# Minibinder variants against a phage gp6-like head-tail connector protein

The target was the phage gp6-like head-tail connector protein from Bacillales.

Target sequence: MDLELLKGFLRIDGSEDDEILAALITSAKNKMLRAGVPEPKDEGSKAQYDIAIMMQVKLEYDPLTGIEIDRLNKAITGTILQLREYGGERDSDIQSSKDIP

Starting binder sequence: MLIAFIYPEKNEVIFLRGRERVSLPLEEARKAAESGVPARILYLSDSGRVEGESSATPRSEEDAIEALKALAEKLGSKALEKALRKAQ

Modelled complex:
Amino acid sequence: MDLELLKGFLRIDGSEDDEILAALITSAKNKMLRAGVPEPKDEGSKAQYDIAIMMQVKLEYDPLTGIEIDRLNKAITGTILQLREYGGERDSDIQSSKDIP
Amino acid sequence: MLIAFIYPEKNEVIFLRGRERVSLPLEEARKAAESGVPARILYLSDSGRVEGESSATPRSEEDAIEALKALAEKLGSKALEKALRKAQ
Repeated sequence: MDLELLKGFLRIDGSEDDEILAALITSAKNKMLRAGVPEPKDEGSKAQYDIAIMMQVKLEYDPLTGIEIDRLNKAITGTILQLREYGGERDSDIQSSKDIP
Repeated sequence: MLIAFIYPEKNEVIFLRGRERVSLPLEEARKAAESGVPARILYLSDSGRVEGESSATPRSEEDAIEALKALAEKLGSKALEKALRKAQ
């Protein structure tokens, strides 16, 4: 994940917080791993993963209203579930227990 | 949310909330934390690499101190352990 991409997302012009922003990115990636979402290899999943990272950093870094916090939390959770579902289905879909349409 | 970034080798803590930051020496940061417990703690090397983190929501300053000590022991950082002992 590119720090400049994050700074664009957050609309940051300076470099004073670069070090702590990089730390927040690392922390967000660790949280994704603990939620069962390793960094994807394919471009489509990678883009979705990077958005989830940036939303997590925004949740911690920005001054947010309660509505914005709720919206971000729901978006982050939904993205994690989608990334886990697609990855998990590929890895664990060998059983093919689709007896029912 | 309130986040603490701890640089034990620099004797510095940065508190961050809503893009506002305050840098304090570790001893003063401990006093500040007693009035408001941070939701997250990140331990950084001098170069800013994440060496550890805590996602504790302690109910007391004693819980927060115990969480910090436990994290320092798991990381094996002697500098962090020394800083935490001096802050007691």

All structures and outcomes here were predicted by computation, not measured in an assay.

## The rim and the polar side of strand 4

Step 1, K10I, ranked far lower than the starting design, which remained the parent. K10, in a binder loop, had only grazed target E19, yet with isoleucine the binder could not be placed reliably on the target. A positive charge near this acidic stretch may matter even without close contact.

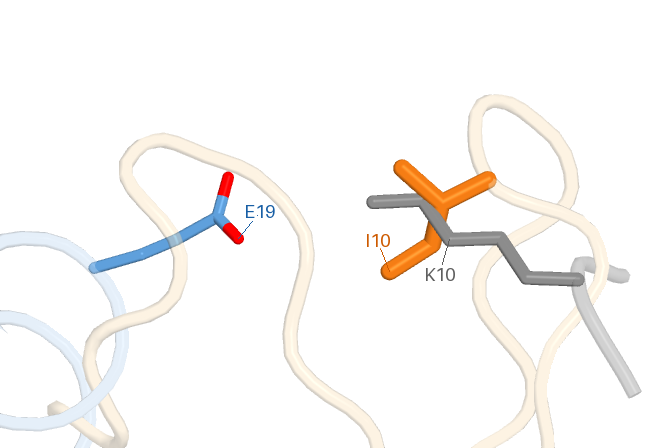
K10I overlaid on the parent's pose near target E19, with the old side chain in gray, the new one in orange and the target in blue. Only one of the repeated predictions is pictured each time, with dashes for its possible hydrogen bonds; some don't hold up in repeat predictions, and the text doesn't count them.

In step 2, R40E+Y43L outperformed the parent in silico and replaced it. On binder strand 4, R40 had hydrogen-bonded to target S27 and rested against target E60 in a salt bridge. E40 kept the hydrogen bond and paired with target K31 instead, although its charge now lay close to the like charge of E60. Binder position 43 made no lasting target contact as either residue. The gain could not be assigned to one substitution.

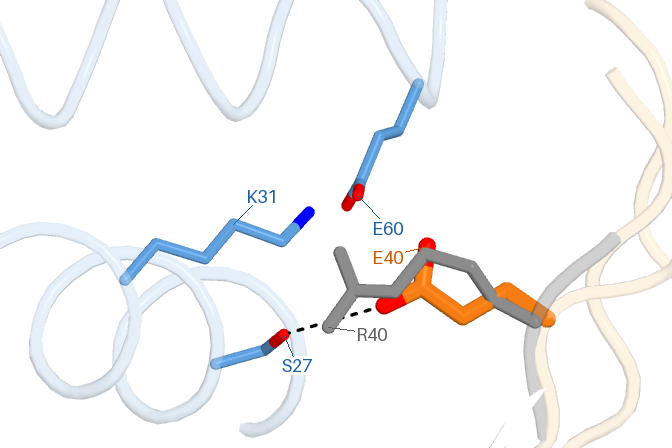
R40E with target S27, K31 and E60.

## The sheet face and its loops

Step 3 combined M1R+L16V+R21L and was predicted to impair binding severely. In the parent, M1 lay against target E60, and L16 on strand 2 touched target I20 and Y61. Binder R21 on strand 3 hydrogen-bonded to the backbone of target E16 and formed a salt bridge with target D17. The variant gave no dependable complex. Valine has less reach than leucine, and leucine cannot make arginine's polar bonds, but the cost of each substitution was not separated.

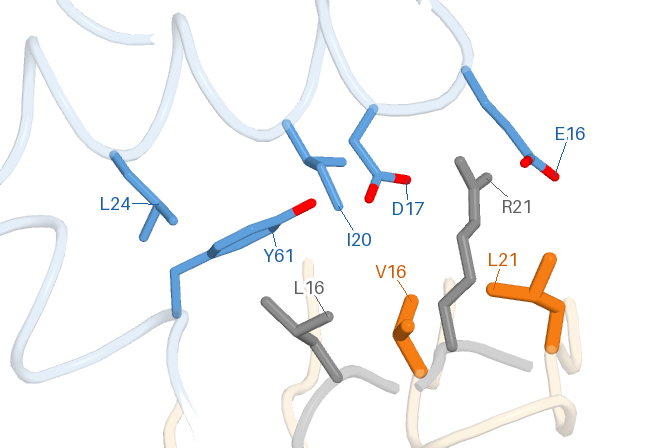
L16V and R21L on the parent's pose, with target E16, D17, I20, L24 and Y61.

G48M, in step 4, was computed to be strongly unfavorable. This binder loop glycine had made only glancing contact with target E19, and the methionine variant's placement was uncertain. The loop may need glycine's backbone freedom or lack room for a side chain; the contact alone did not explain the drop.

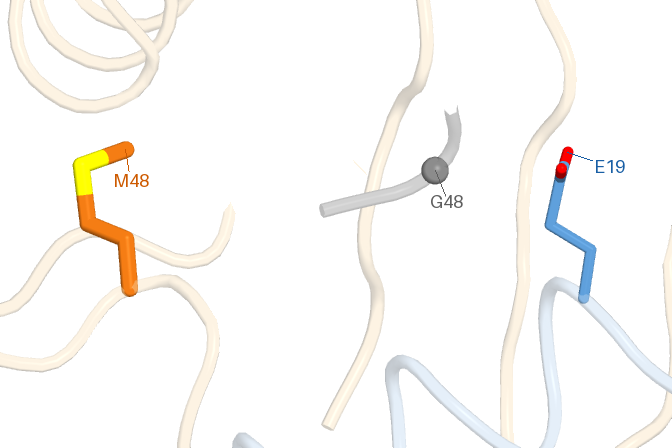
G48M superimposed on the parent's pose beside target E19.

Step 5 introduced L44Y, which underperformed the parent in silico by a wide margin. L44 on binder strand 4 had sat against target A23, and no convincing arrangement emerged with tyrosine. Alanine lets a partner approach the helix closely, so a large, rigid ring probably fitted less well than leucine.

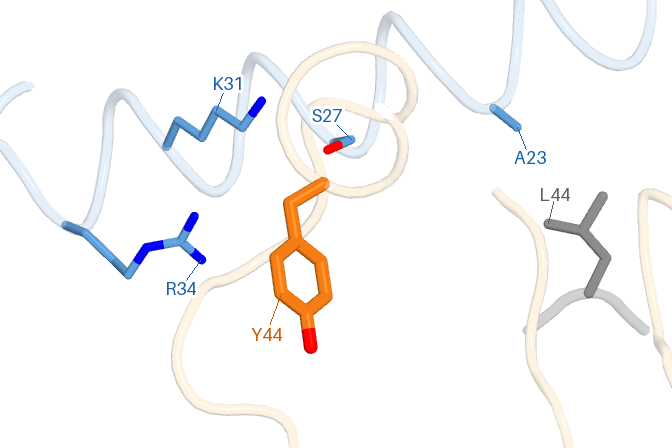
L44Y on the parent's pose, facing target A23, S27, K31 and R34.

With F5A+R19M, step 6 ranked far lower. F5 on binder strand 1 had covered the hydrophobic patch of target I20, A23 and L24. Binder R19 had reached from a loop to hydrogen-bond with the backbone of target L10, lie against target Y61 and pair with target D62. The variant had no well-defined binding mode. Losing either the ring's nonpolar surface or the arginine's charged tip could have been responsible.

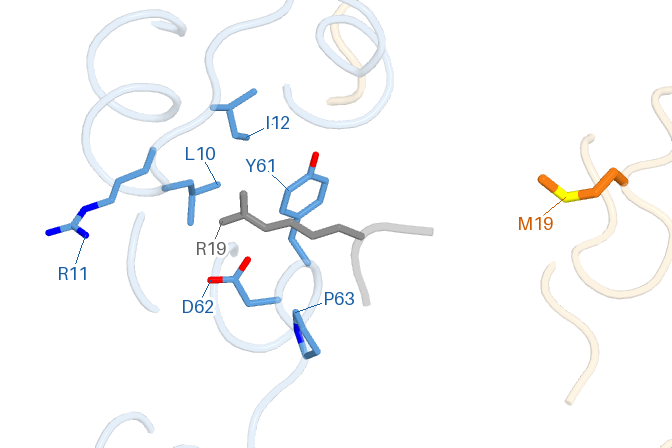
R19M overlaid on the parent's pose among target residues including L10, Y61 and D62.

Step 7, F5Y+R19Y+L44A, was predicted to impair binding greatly, and its position on the target was unresolved. It added a hydroxyl to the ring facing target I20, A23 and L24, removed the charge paired with target D62, and shortened the side chain touching target A23. Each was a plausible cost, but none was tested alone.

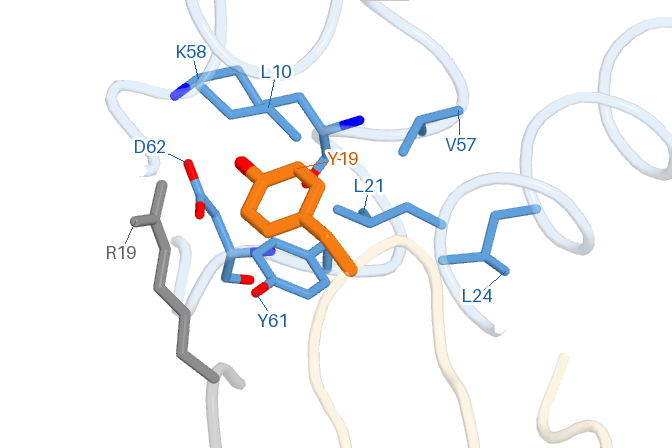
R19Y laid onto the parent's pose, with surrounding target residues including L10, K58, Y61 and D62.

## Contacts from target E16 to K31

E40Q, in step 8, ranked about level with the parent and was not carried forward. Glutamine kept the hydrogen bond to target S27 and exchanged the salt bridge with target K31 for a hydrogen bond. It also removed the negative charge beside target E60. The lost attraction and the relieved repulsion may have roughly cancelled.

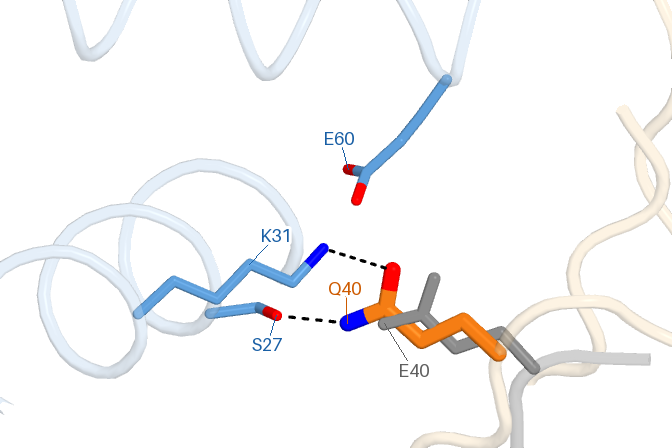
E40Q with target S27, K31 and E60.

Step 9 made Y7S+L16A+L42F, a combination computed to be highly unfavorable. Y7 on binder strand 1 had lain along target E19 and hydrogen-bonded to it. Binder L16 had met target I20 and Y61, and binder L42 on strand 4 had met target A23. No trustworthy complex was obtained. Trimming two side chains while enlarging a third may have left the sheet too uneven to sit on the helix.

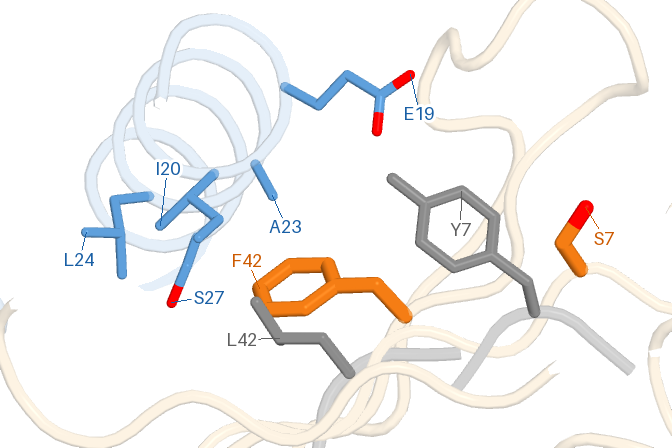
L42F and Y7S with target E19, I20, A23, L24 and S27.

In step 10, R21Y ranked far below the parent, with no reliable placement. Tyrosine could not reproduce the salt bridge to target D17 and may also have missed the backbone of target E16. This single substitution suggested that arginine's charge and reach mattered here, and that its loss could have contributed in step 3.

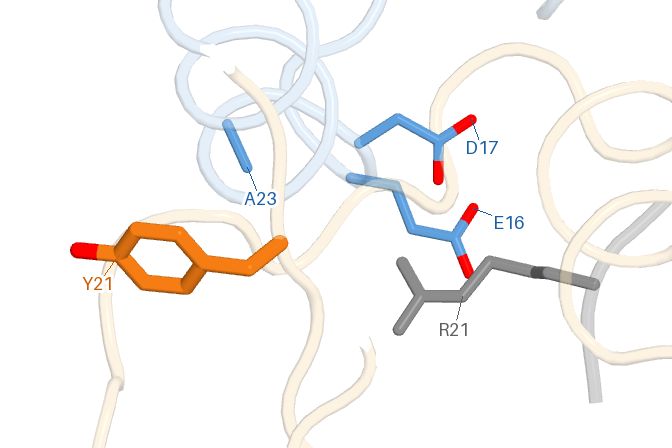
R21Y on the parent's pose near target E16, D17 and A23.

Y7G, step 11, underperformed sharply in silico. Glycine removed both the ring that lay along target E19 and the hydroxyl available to bond with it, and the prediction no longer settled on a complex. Glycine also tends to destabilize strands, so the binder's own sheet may have suffered.

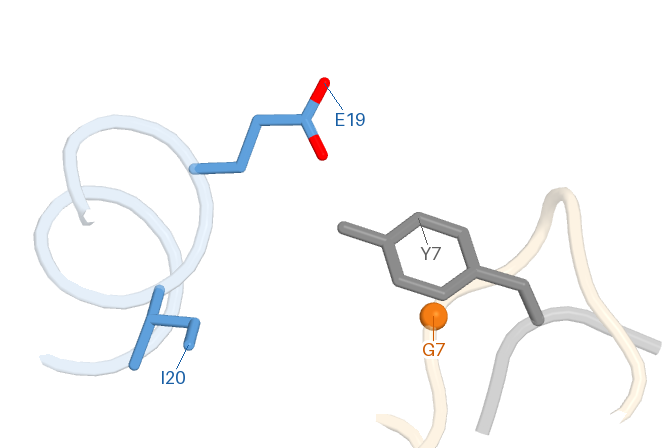
Y7G beside target E19 and I20.

Step 12 tried Y7R, which ranked lower, so the parent kept Y7. Arginine formed a salt bridge with target E19 in place of tyrosine's hydrogen bond and close packing. Elsewhere, binder L16 lost contact with target I20, and binder L44 with target A23. The complementary charge apparently could not replace a ring that helped seat the neighboring hydrophobic residues.

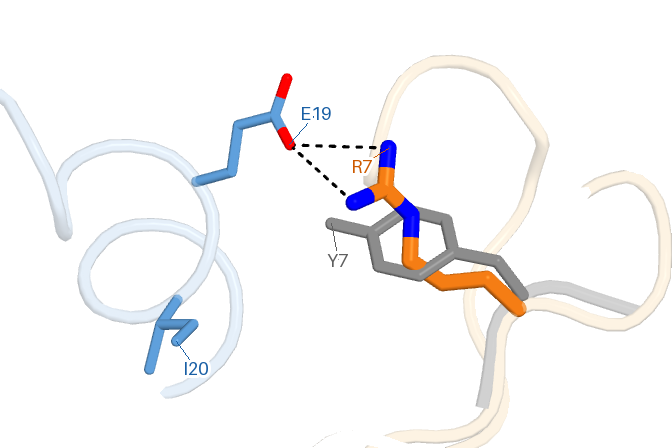
Y7R beside target E19 and I20.

## Binder helix 1 and the side facing target E60

Step 13, R30L, was predicted to improve binding and became the parent. Position 30 on binder helix 1 had no persistent target contact before or after, so direct contacts did not explain the gain. Leucine may have supported the binder's own fold.

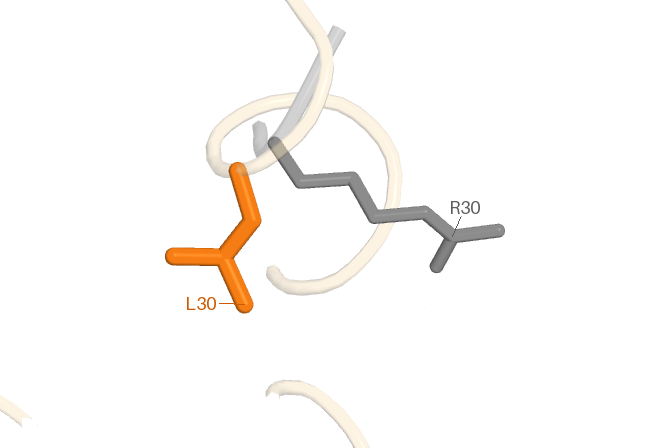
R30L in the binder, with no target residue near enough to be drawn.

M1R+F5I+E53F, in step 14, ranked far lower than this parent. Binder M1 had touched target E60, and binder F5 had covered target I20, A23 and L24. E53 on binder strand 5 had lain against target S27, hydrogen-bonded to target S27 and N30, and paired with target R34. The variant's binding geometry was uncertain. Phenylalanine cannot supply those polar bonds and isoleucine may cover the patch less fully, though no substitution was isolated.

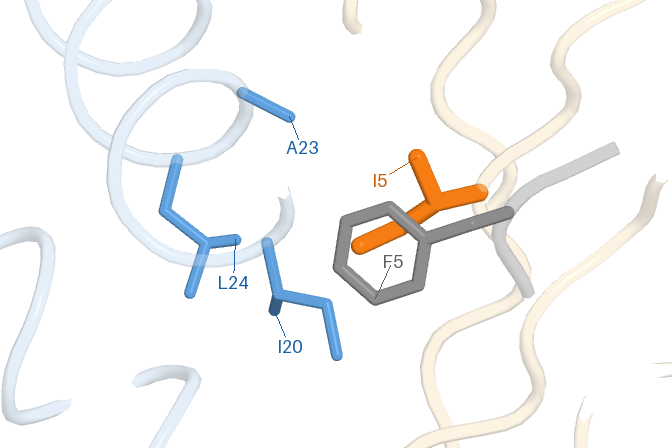
F5I with target I20, A23 and L24.

Step 15, R19Q+E40W+L42V, was computed to be strongly unfavorable and yielded no credible complex. Glutamine lacked the charge with which binder R19 had paired with target D62. Tryptophan put bulk where binder E40 had bonded to target S27 and K31, and valine shortened binder L42, which in this parent touched target S27. The loss of charge pairing and the altered shape may both have contributed.

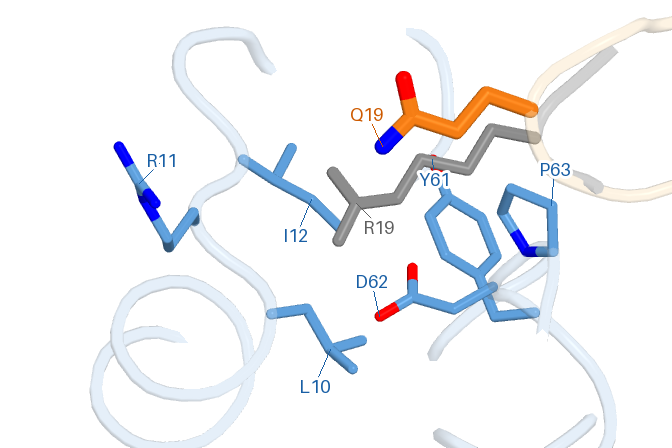
R19Q with target L10, R11, I12, Y61, D62 and P63.

In step 16, I3V+N11D+E40R outperformed the parent in silico and was kept. V3 on binder strand 1 touched target E60 as isoleucine had, while position 11 on binder strand 2 made no consistent target contact either way. R40 retained the hydrogen bond to target S27 and gave up the pairing with target K31 to rest against target E60 in a salt bridge. Turning a like-charge neighbor into a partner plausibly helped, but its effect was not separated from those of the other substitutions.

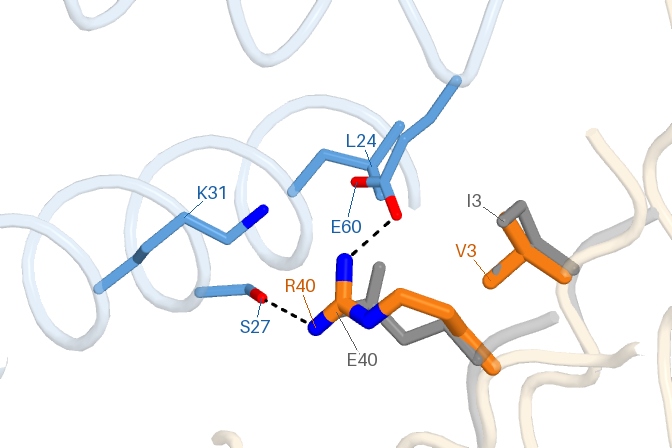
E40R and I3V with target L24, S27, K31 and E60.

## The whole interface

The step 16 design was the best overall and ranked far higher than the start. It carried I3V+N11D+R30L+Y43L, with position 40 back at arginine. Of the changed residues only V3 steadily touched the target, so the gain may have come largely through the binder's own structure.

Final binder sequence: MLVAFIYPEKDEVIFLRGRERVSLPLEEALKAAESGVPARILLLSDSGRVEGESSATPRSEEDAIEALKALAEKLGSKALEKALRKAQ

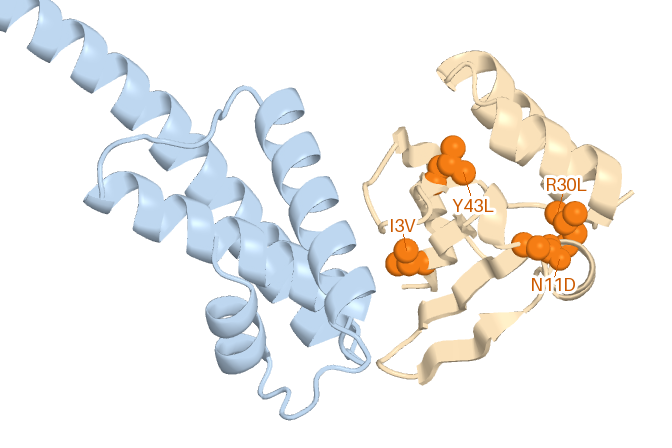
The final complex, with the target in pale blue, the binder in pale orange and side chains that differ from the start as orange spheres.

The predictions favored a binder sheet with a close-fitting hydrophobic center over target I20, A23 and L24: phenylalanine at binder position 5 and leucines at 16, 42 and 44. Binder V50 extended this surface toward target T26, and binder M1 and V3 lay against target E60.

Around that center, the favored design had polar anchors: binder Y7 on target E19, binder R21 on target E16 and D17, binder R19 on target L10, Y61 and D62, and binder E53 on target S27 and R34. Binder position 40 accepted arginine, glutamate or glutamine, each hydrogen-bonding to target S27. Support for binder M1, F5, L16, R19, L42 and E53 came only from contacts and combined substitutions, and V50 was never varied.

The single-substitution predictions argued most directly against replacing the binder's Y7 with glycine or arginine, putting tyrosine at 21 or 44, and exchanging K10 or G48 for hydrophobic residues, however slight their contact with the target appeared.